# Antibody variants against a DUF4258 domain-containing protein

Target, a DUF4258 domain-containing protein from unclassified Desulfobacteraceae: MHIISDESNPPWKIWEEYERITIGSREYAKVGKRLYTRHTVERTYPAIMGGRSIAPGFIEDAIRTGTTRKVTVNGVERTIHTSGTVQVITEQDGNIVVTVNPFSGGQLK

Starting antibody Fv (heavy chain H: and light chain L:, each numbered sequentially): VH: QVKLVQSGAEVKKPGASVKVSCKASGYTFTSGNVAWVRQAPGQGLEWIGEIRPSFGFTNYAQKFQGRATMTADTSTSTVYMELSSLRSEDTAVYYCARPGDFQDYLAVWGQGTTVTVSS VL: DIQMTQSPSSLSASVGDRVTITCQASQDIYMNLNWYQQKPGKAPKLLIYYTTFLESGVPSRFSGSGSGTDYTFTISSLQPEDIATYYCQQDMEYPDTFGGGTKVEIK

Modelled complex:
């Protein structure tokens, strides 16, 4: 695999290493200018740590450049951002990253 | 289409405070995130901070910590930036700006508010 | 804070010339770099975001490139209406920071 700047972009951290904020009953990690759920943070981990190797840089790229579709779940609007290899689900106009999933055509290791 | 309309020009003495408003108008007021950027005469652009009204979350550049306060009134789609303990160096045009959808680049800018601090 | 060093501070070129402006970040900003145009007495206008994407309505003679710490803005064929000051800006982390600006003039 070629080493390019996008692979070092921005590096993942374990949940405990992030600055965190609580809003209502939920705790979030501050990752760049986004708020990640614990679930999202754990999916950034390498597979050997139980994650999906979906680094924060890939998440950010999907949010900024991916195609979007809006859905409403229990009265809360969510945006599904699709980029070739991942789907990223956000709330609050992209401020909160709720979860990330491998896209069916491009499962990441 | 979001449009940002700012309050009018201000003239202040050193040591005073100024509060500039930025009203969003247009089709939909969503997250309402607003950044503030200033430009002293003949100088470049300087980021002051950002407010995210849905959370009341703010972030200030270190230079403005303790002097700048950003607030929002979501019922009127208006954000405010107050700068206290004014000095002559605070003379500038103050812009509010809103990011694009899901972005952090500054897509829509207010017309600017000139603040002049003189003795 | 991430410092943005923009070069040159000013330049003069003829109509039709290729113009290149560079920004260097004090650390990797992972393509999170934007370019703005500002004409005298006006608010800045976004031209390019995320290094390479043109904002809607921006002429194709404007382009951006780069990665890591080194970024470039290009006007392929300078037009009279392109006289302005251009700024780069990183938006990866707080606080946002701008380059010092490049004033572009016609010879």
């Amino acid at each position: 695999m070629h080493i390019i700047s996008d692979e070092s972009n921005p590096p993942w951290k374990i949940w405990e290493e992030y600055e965190r904020i609580t809003i209502g009953s939920r705790e979030y990690a501050k990752v760049g200018k986004r708020l990640y759920t614990r679930h999202t943070v754990e999916r950034t981990y390498p597979a050997i740590m139980g994650g999906r190797s979906i680094a924060p840089g890939f998440i950010e790229d999907a949010i900024r450049t991916g195609t979007t579709r809006k859905v409403t779940v229990n009265g809360v609007e969510r945006t599904i951002h699709t980029s070739g290899t991942v789907q990223v689900i956000t709330e609050q106009d992209g401020n909160i990253v709720v979860t990330v999933n491998p896209f069916s055509g491009g499962q990441l290791k | 289409q979001v449009k940002l309309v700012q309050s009018g020009a201000e003239v202040k003495k050193p040591g005073a405070s100024v509060k500039v408003s930025c009203k969003a108008s247009g089709y939909t007021f969503t997250s309402g995130n607003v950044a503030w950027v200033r430009q002293a005469p003949g100088q470049g652009l300087e980021w002051i901070g950002e407010i995210r009204p849905s959370f009341g979350f703010t972030n200030y550049a270190q230079k403005f910590q303790g002097r700048a306060t950003m607030t929002a009134d979501t019922s009127t789609s208006t954000v405010y930036m107050e700068l206290s303990s004014l000095r002559s160096e605070d003379t500038a045009v103050y812009y509010c700006a809103r990011p694009g959808d899901f972005q952090d680049y500054l897509a829509v800018w207010g017309q600017g508010t000139t603040v002049t601090v003189s003795s | 804070d991430i410092q943005m060093t923009q070069s040159p501070s000013s330049l003069s070129a003829s109509v039709g010339d290729r113009v290149t402006i560079t920004c260097q970040a004090s650390q990797d900003i992972y393509m999170n770099l934007n370019w703005y145009q500002q004409k005298p007495g006006k608010a800045p206008k976004l031209l390019i975001y995320y290094t390479t994407f043109l904002e809607s309505g921006v002429p194709s003679r404007f382009s951006g490139s780069g990665s890591g710490t080194d970024y470039t803005f290009t006007i392929s064929s300078l037009q009279p209406e392109d006289i302005a000051t251009y700024y780069c800006q990183q938006d990866m982390e707080y606080p946002d920071t701008f380059g010092g600006g490049t004033k572009v003039e016609i010879k």

The structures and outcomes here were predicted by a structural model and, however plausible, have not been verified by measurement.

## Aromatic contacts and the CDR-H3 loop

The variant L:Y94L was predicted to bind much worse than the starting design. In CDR-L3, L:Y94 had rested against K33, a lysine in a target loop (target residues carry no prefix). With leucine, the model could not place the antibody reliably. A flat ring can support a lysine's long side chain in a way that a branched aliphatic group may not.

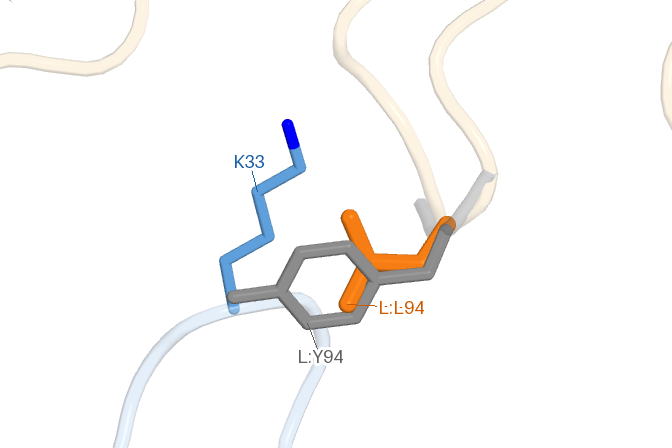
L:Y94L laid onto the earlier pose beside K33, with the old side chain gray, the new one orange and target residues blue. Dashes in these pictures mark polar contacts in a single prediction; only those that persist from model to model count as bonds in the text.

H:F102M reduced predicted binding. H:F102, in CDR-H3, had lain against T68, T79, H81 and D93 while its backbone hydrogen-bonded to R34. The methionine variant had no dependable pose, suggesting that a flexible hydrophobic chain could not stand in for the rigid ring. The starting design remained the current lead.

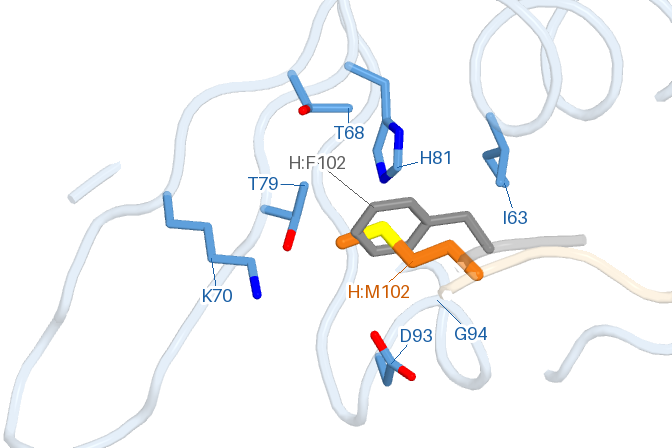
H:F102M with target residues including T68, T79, H81 and D93.

With H:F57W + H:D104F, predicted affinity increased greatly, and this variant became the current lead. In CDR-H2, the larger H:W57 kept the old contacts with I21 and K30 and also reached L35. In CDR-H3, H:D104 had touched K33 and formed a salt bridge with R64, but it also sat near the like-charged E60. Phenylalanine gave up that bridge and lay against K33 and R34. Broader packing and relief of repulsion may both have helped, but neither edit was tested alone.

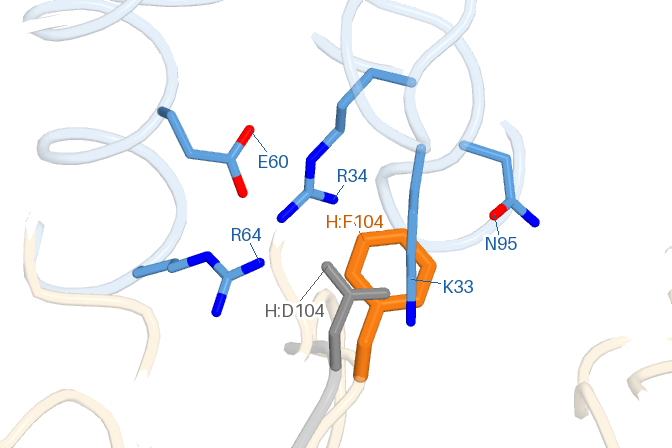
H:D104F among K33, R34, E60, R64 and N95.

## Polar contacts around K33 and R64

L:D91P + L:Y94D, both in CDR-L3, made binding far less likely, by the model. L:D91 had formed a salt bridge with R64 on the target's helix, along with backbone hydrogen bonds to K33 and R64. Proline removed the charge and constrained the backbone, while L:D94 removed the ring beside K33. The resulting pose was uncertain, and either edit could have been responsible.

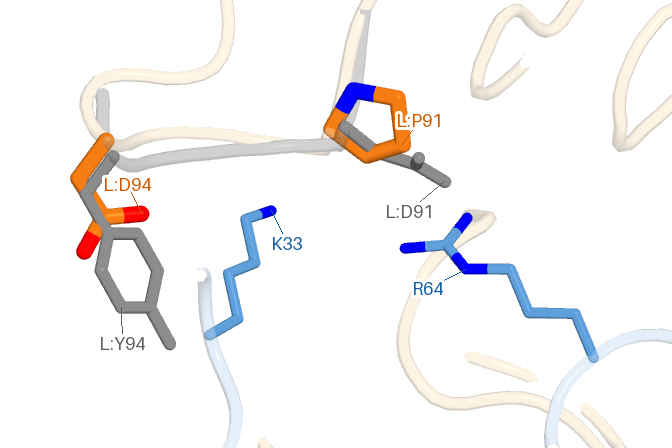
L:D91P + L:Y94D laid onto the earlier pose, with K33 and R64.

Predicted binding was sharply reduced by H:R52K + H:Q103T. H:R52, in CDR-H2, had hydrogen-bonded to N95 and the backbone of K33. H:Q103, in CDR-H3, had lain along R64 and hydrogen-bonded to its backbone. No trustworthy pose emerged, and this variant alone could not show which edit mattered.

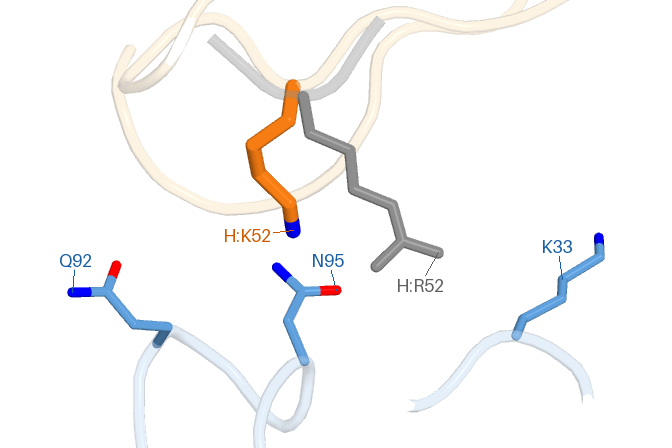
H:R52K laid onto the earlier pose, with K33, Q92 and N95.

H:R52K on its own was predicted to bind better and became the current lead. Lysine retained arginine's hydrogen bonds and its packing against N95, and H:W57 gained contact with K33. The slimmer side chain may have let the neighboring tryptophan settle closer. By inference, H:Q103T caused the previous loss, perhaps because threonine was too short to reach the R64 backbone.

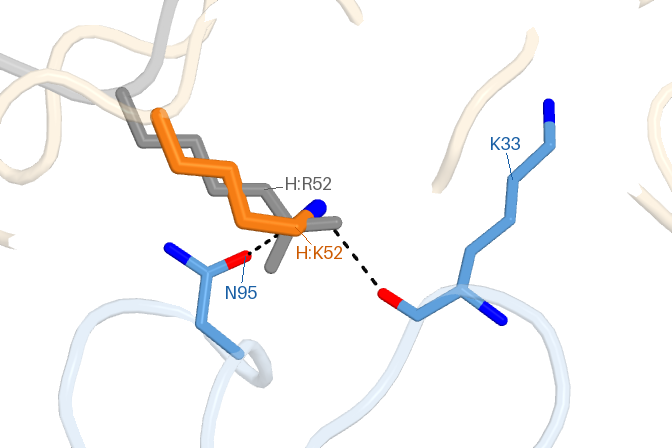
H:R52K beside K33 and N95.

## CDR-H3 and the light-chain loops

H:F102Y + L:Y30E was predicted to bind far more weakly than the current lead. H:F102 had occupied the patch formed by T68, T79, H81 and D93, and L:Y30, in CDR-L1, had touched P10. The model found no reliable arrangement for this variant. The added hydroxyl might have crowded the patch, or the glutamate might have been repelled by nearby target acids such as D61; the pair left this unresolved.

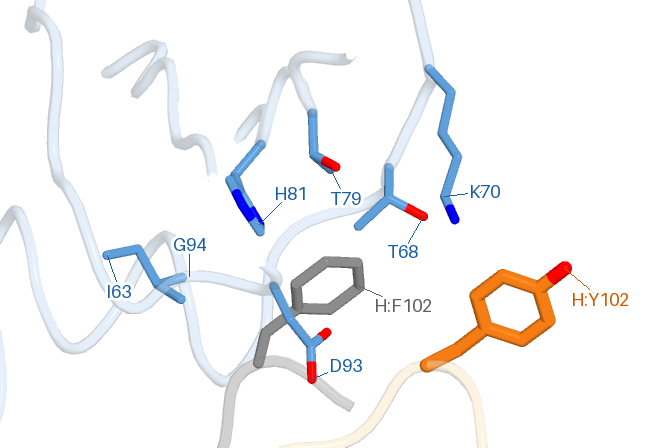
H:F102Y laid onto the earlier pose, with residues including T68, T79, H81 and D93.

Predicted affinity decreased steeply with L:D96S. The CDR-L3 aspartate had formed a salt bridge with K33. Serine, shorter and uncharged, made no consistent target contact, and the antibody adopted a different pose. That charge pair therefore appeared to help set the orientation of the whole antibody.

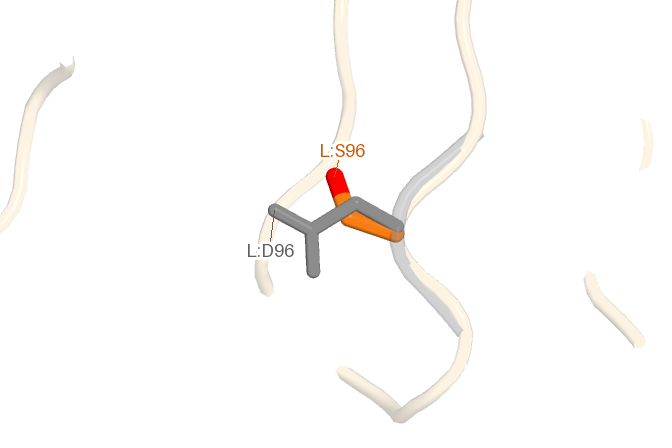
L:D96S with the old binder laid onto the new pose and no target residue close enough to draw.

The variant H:F102L was much less likely to bind, by the model. Leucine kept the backbone hydrogen bond to R34 and still touched D93, but the pose shifted. Packing against T68, T79 and H81 disappeared, as did the backbone hydrogen bond to D93. Together with the methionine result, this suggested that the site needed the ring's breadth and shape as well as its hydrophobicity.

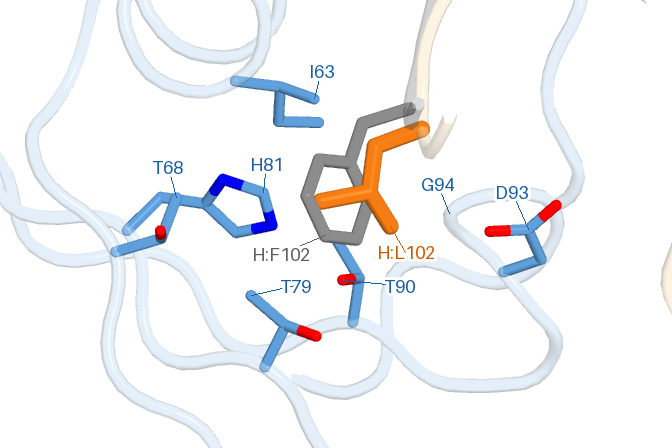
H:F102L with target residues including I63, T68, T79, H81 and D93.

H:F104P was predicted to bind worse. Where the ring had covered K33 and R34, proline touched K33 and R64. H:Q103 gained a hydrogen bond to the I63 backbone, but H:F102 lost its contact with T68 and its backbone hydrogen bond to D93. The edit thus seemed to disturb neighboring parts of CDR-H3.

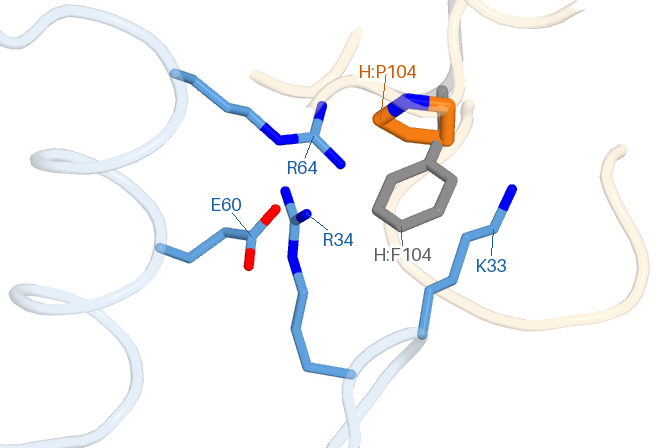
H:F104P among K33, R34, E60 and R64.

For H:F104G, predicted binding was also reduced. Glycine only grazed K33 and R64, and H:F102 lost the same interactions with T68 and D93. New packing of H:F102 against G94 and of L:Y50 against D61 did not compensate, nor did the easing of the like-charge approach between H:D101 and D93. Since rigid proline and flexible glycine fared alike, the missing ring was the simplest explanation.

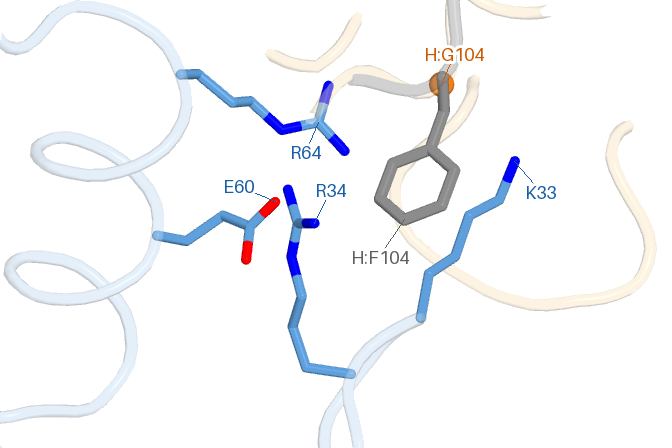
H:F104G among K33, R34, E60 and R64.

L:Y30F left predicted binding essentially unchanged, and the current lead kept its tyrosine. The ring's contact moved from P10 to the adjacent N9 in the same target loop. The hydroxyl apparently contributed little there.

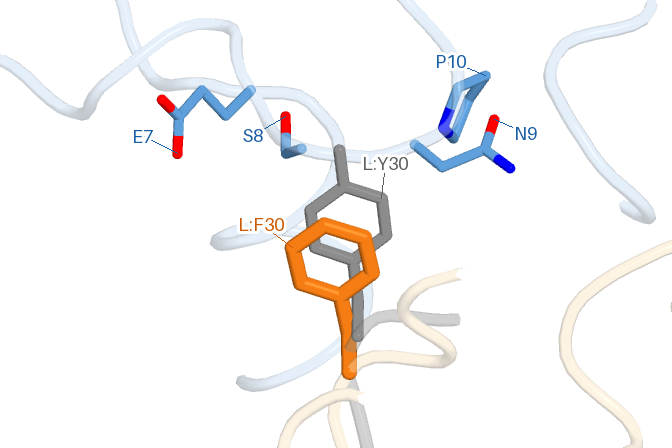
L:Y30F beside E7, S8, N9 and P10.

With L:D91R, the antibody was predicted to bind much more weakly. The edit replaced the acidic partner of R64 with a long, positive side chain close to both R64 and K33. The model gave no credible pose, consistent with a lost salt bridge compounded by repulsion or crowding.

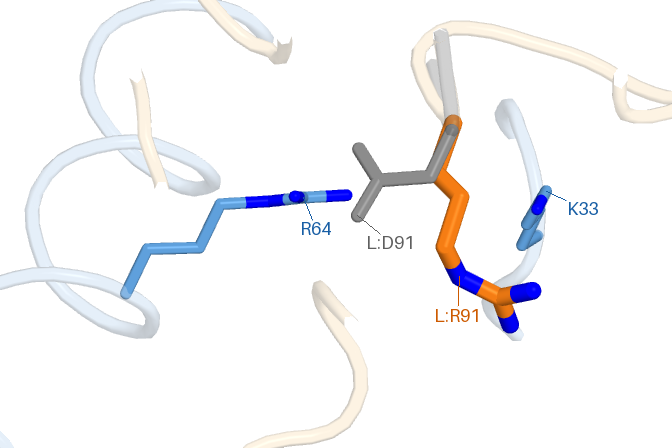
L:D91R laid onto the earlier pose, with K33 and R64.

L:Y94I brought a large decrease in predicted affinity. Isoleucine still touched K33, but the pose shifted and the heavy chain lost contacts: H:N33 no longer hydrogen-bonded to N95, H:K52 released the K33 backbone, and H:F55 left N95. As with leucine, an aliphatic group was a poor substitute. The tyrosine may have held K33 in a way that kept the heavy chain aligned too.

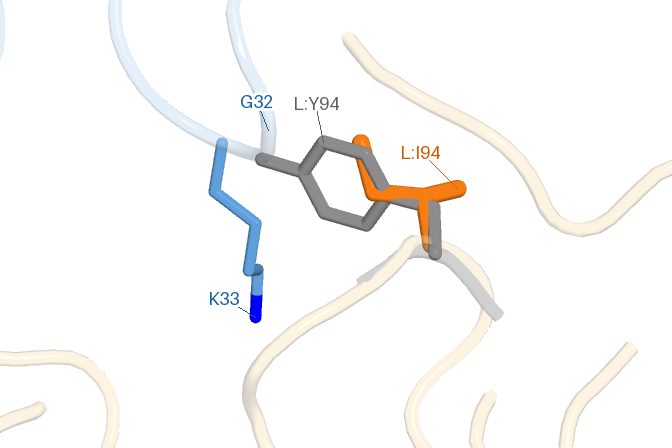
L:Y94I beside G32 and K33.

Predicted binding was about the same with H:F104W, which was not carried forward. Tryptophan preserved the contacts with K33 and R34 and extended to R64. The site evidently had room for a larger ring, although the added contact brought no clear benefit.

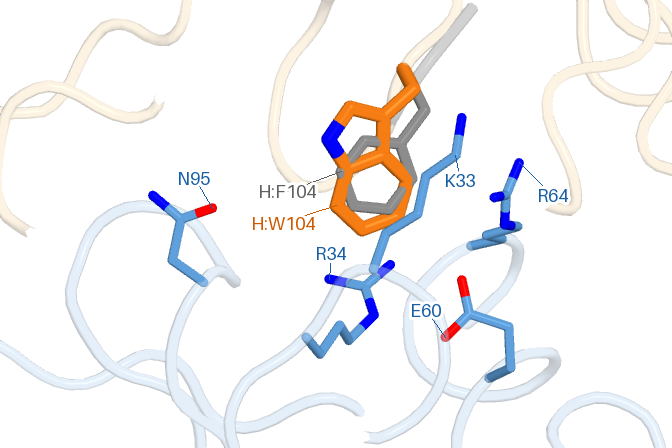
H:F104W among K33, R34, E60, R64 and N95.

## The target's helix and neighboring loops

H:N33Y + L:Y50L was predicted to bind far worse. H:N33, in CDR-H1, had hydrogen-bonded to N95. L:Y50, in CDR-L2, had hydrogen-bonded to D61 and rested against R64 and T65 on the helix. The variant could not be placed with confidence. Added bulk at the first site or loss of the ring at the second might explain this, but their effects could not be separated.

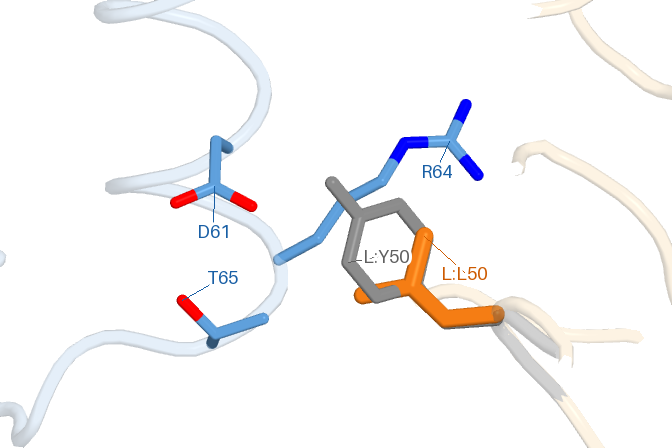
L:Y50L laid onto the earlier pose, with D61, R64 and T65.

L:Y30R improved predicted binding and became the current lead. Tyrosine had touched only P10, whereas arginine lay along N9 and P10, hydrogen-bonded to the G57 backbone and formed a salt bridge with D61. Its length and charge seemed to let it span the gap from loop to helix. These gains apparently outweighed the loss of L:Y50's hydrogen bond to D61 and of H:F102's packing against D93.

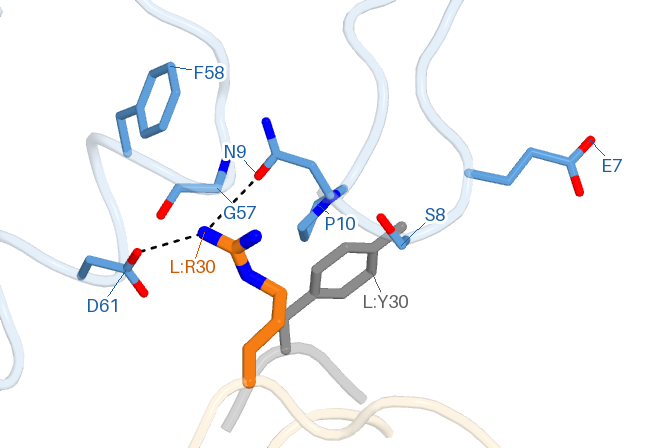
L:Y30R with target residues including N9, P10, G57 and D61.

H:F104Y made no appreciable difference to predicted affinity, so the phenylalanine stayed. Tyrosine left K33 and R34 for R64, taking over the packing and backbone hydrogen bond that H:Q103 had supplied. H:Q103 instead bonded to the D93 backbone, H:F102 regained contact with D93 and H:F55 reached I21, while H:K52 lost its hydrogen bond to N95. These exchanges appeared to cancel out.

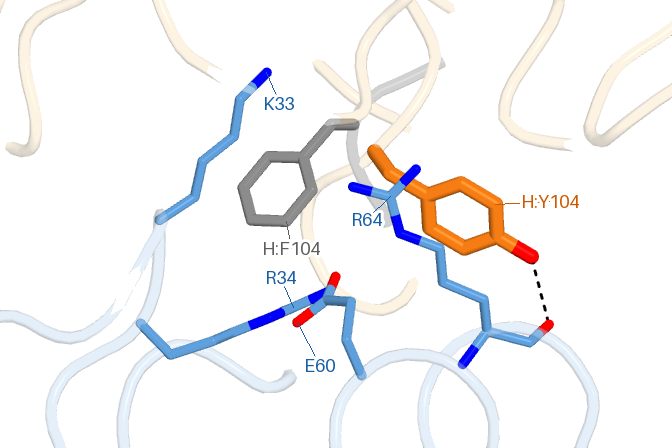
H:F104Y among K33, R34, E60 and R64.

## The interface as a whole

The best design carried H:R52K + H:F57W + H:D104F + L:Y30R. It was predicted to bind much more tightly than the starting design, with a confidently modelled interface.

Its sequence: VH: QVKLVQSGAEVKKPGASVKVSCKASGYTFTSGNVAWVRQAPGQGLEWIGEIKPSFGWTNYAQKFQGRATMTADTSTSTVYMELSSLRSEDTAVYYCARPGDFQFYLAVWGQGTTVTVSS VL: DIQMTQSPSSLSASVGDRVTITCQASQDIRMNLNWYQQKPGKAPKLLIYYTTFLESGVPSRFSGSGSGTDYTFTISSLQPEDIATYYCQQDMEYPDTFGGGTKVEIK

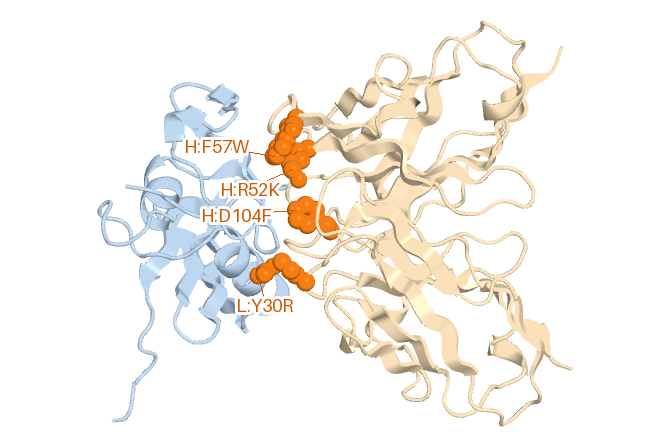
The final complex, with the target pale blue, the binder pale orange and side chains that differ from the start as orange spheres.

The predictions favored a binder built around the target's K33 and R64. These basic residues were best met by aspartates at L:96 and L:91, with the L:Y94 ring against K33 and, by inference, glutamine at H:103 along R64. H:102 preferred phenylalanine against the T68 and H81 patch, while H:104 accepted phenylalanine, tryptophan or tyrosine. Lysine was favored over arginine at H:52, and arginine over an aromatic at L:30, where it could reach D61. H:W57 and H:F55 covered the strand surface around L35, though neither was tested in isolation.

The model argued against aliphatic replacements at L:94 and H:102, glycine or proline at H:104, and removing or reversing the CDR-L3 charges that met K33 and R64.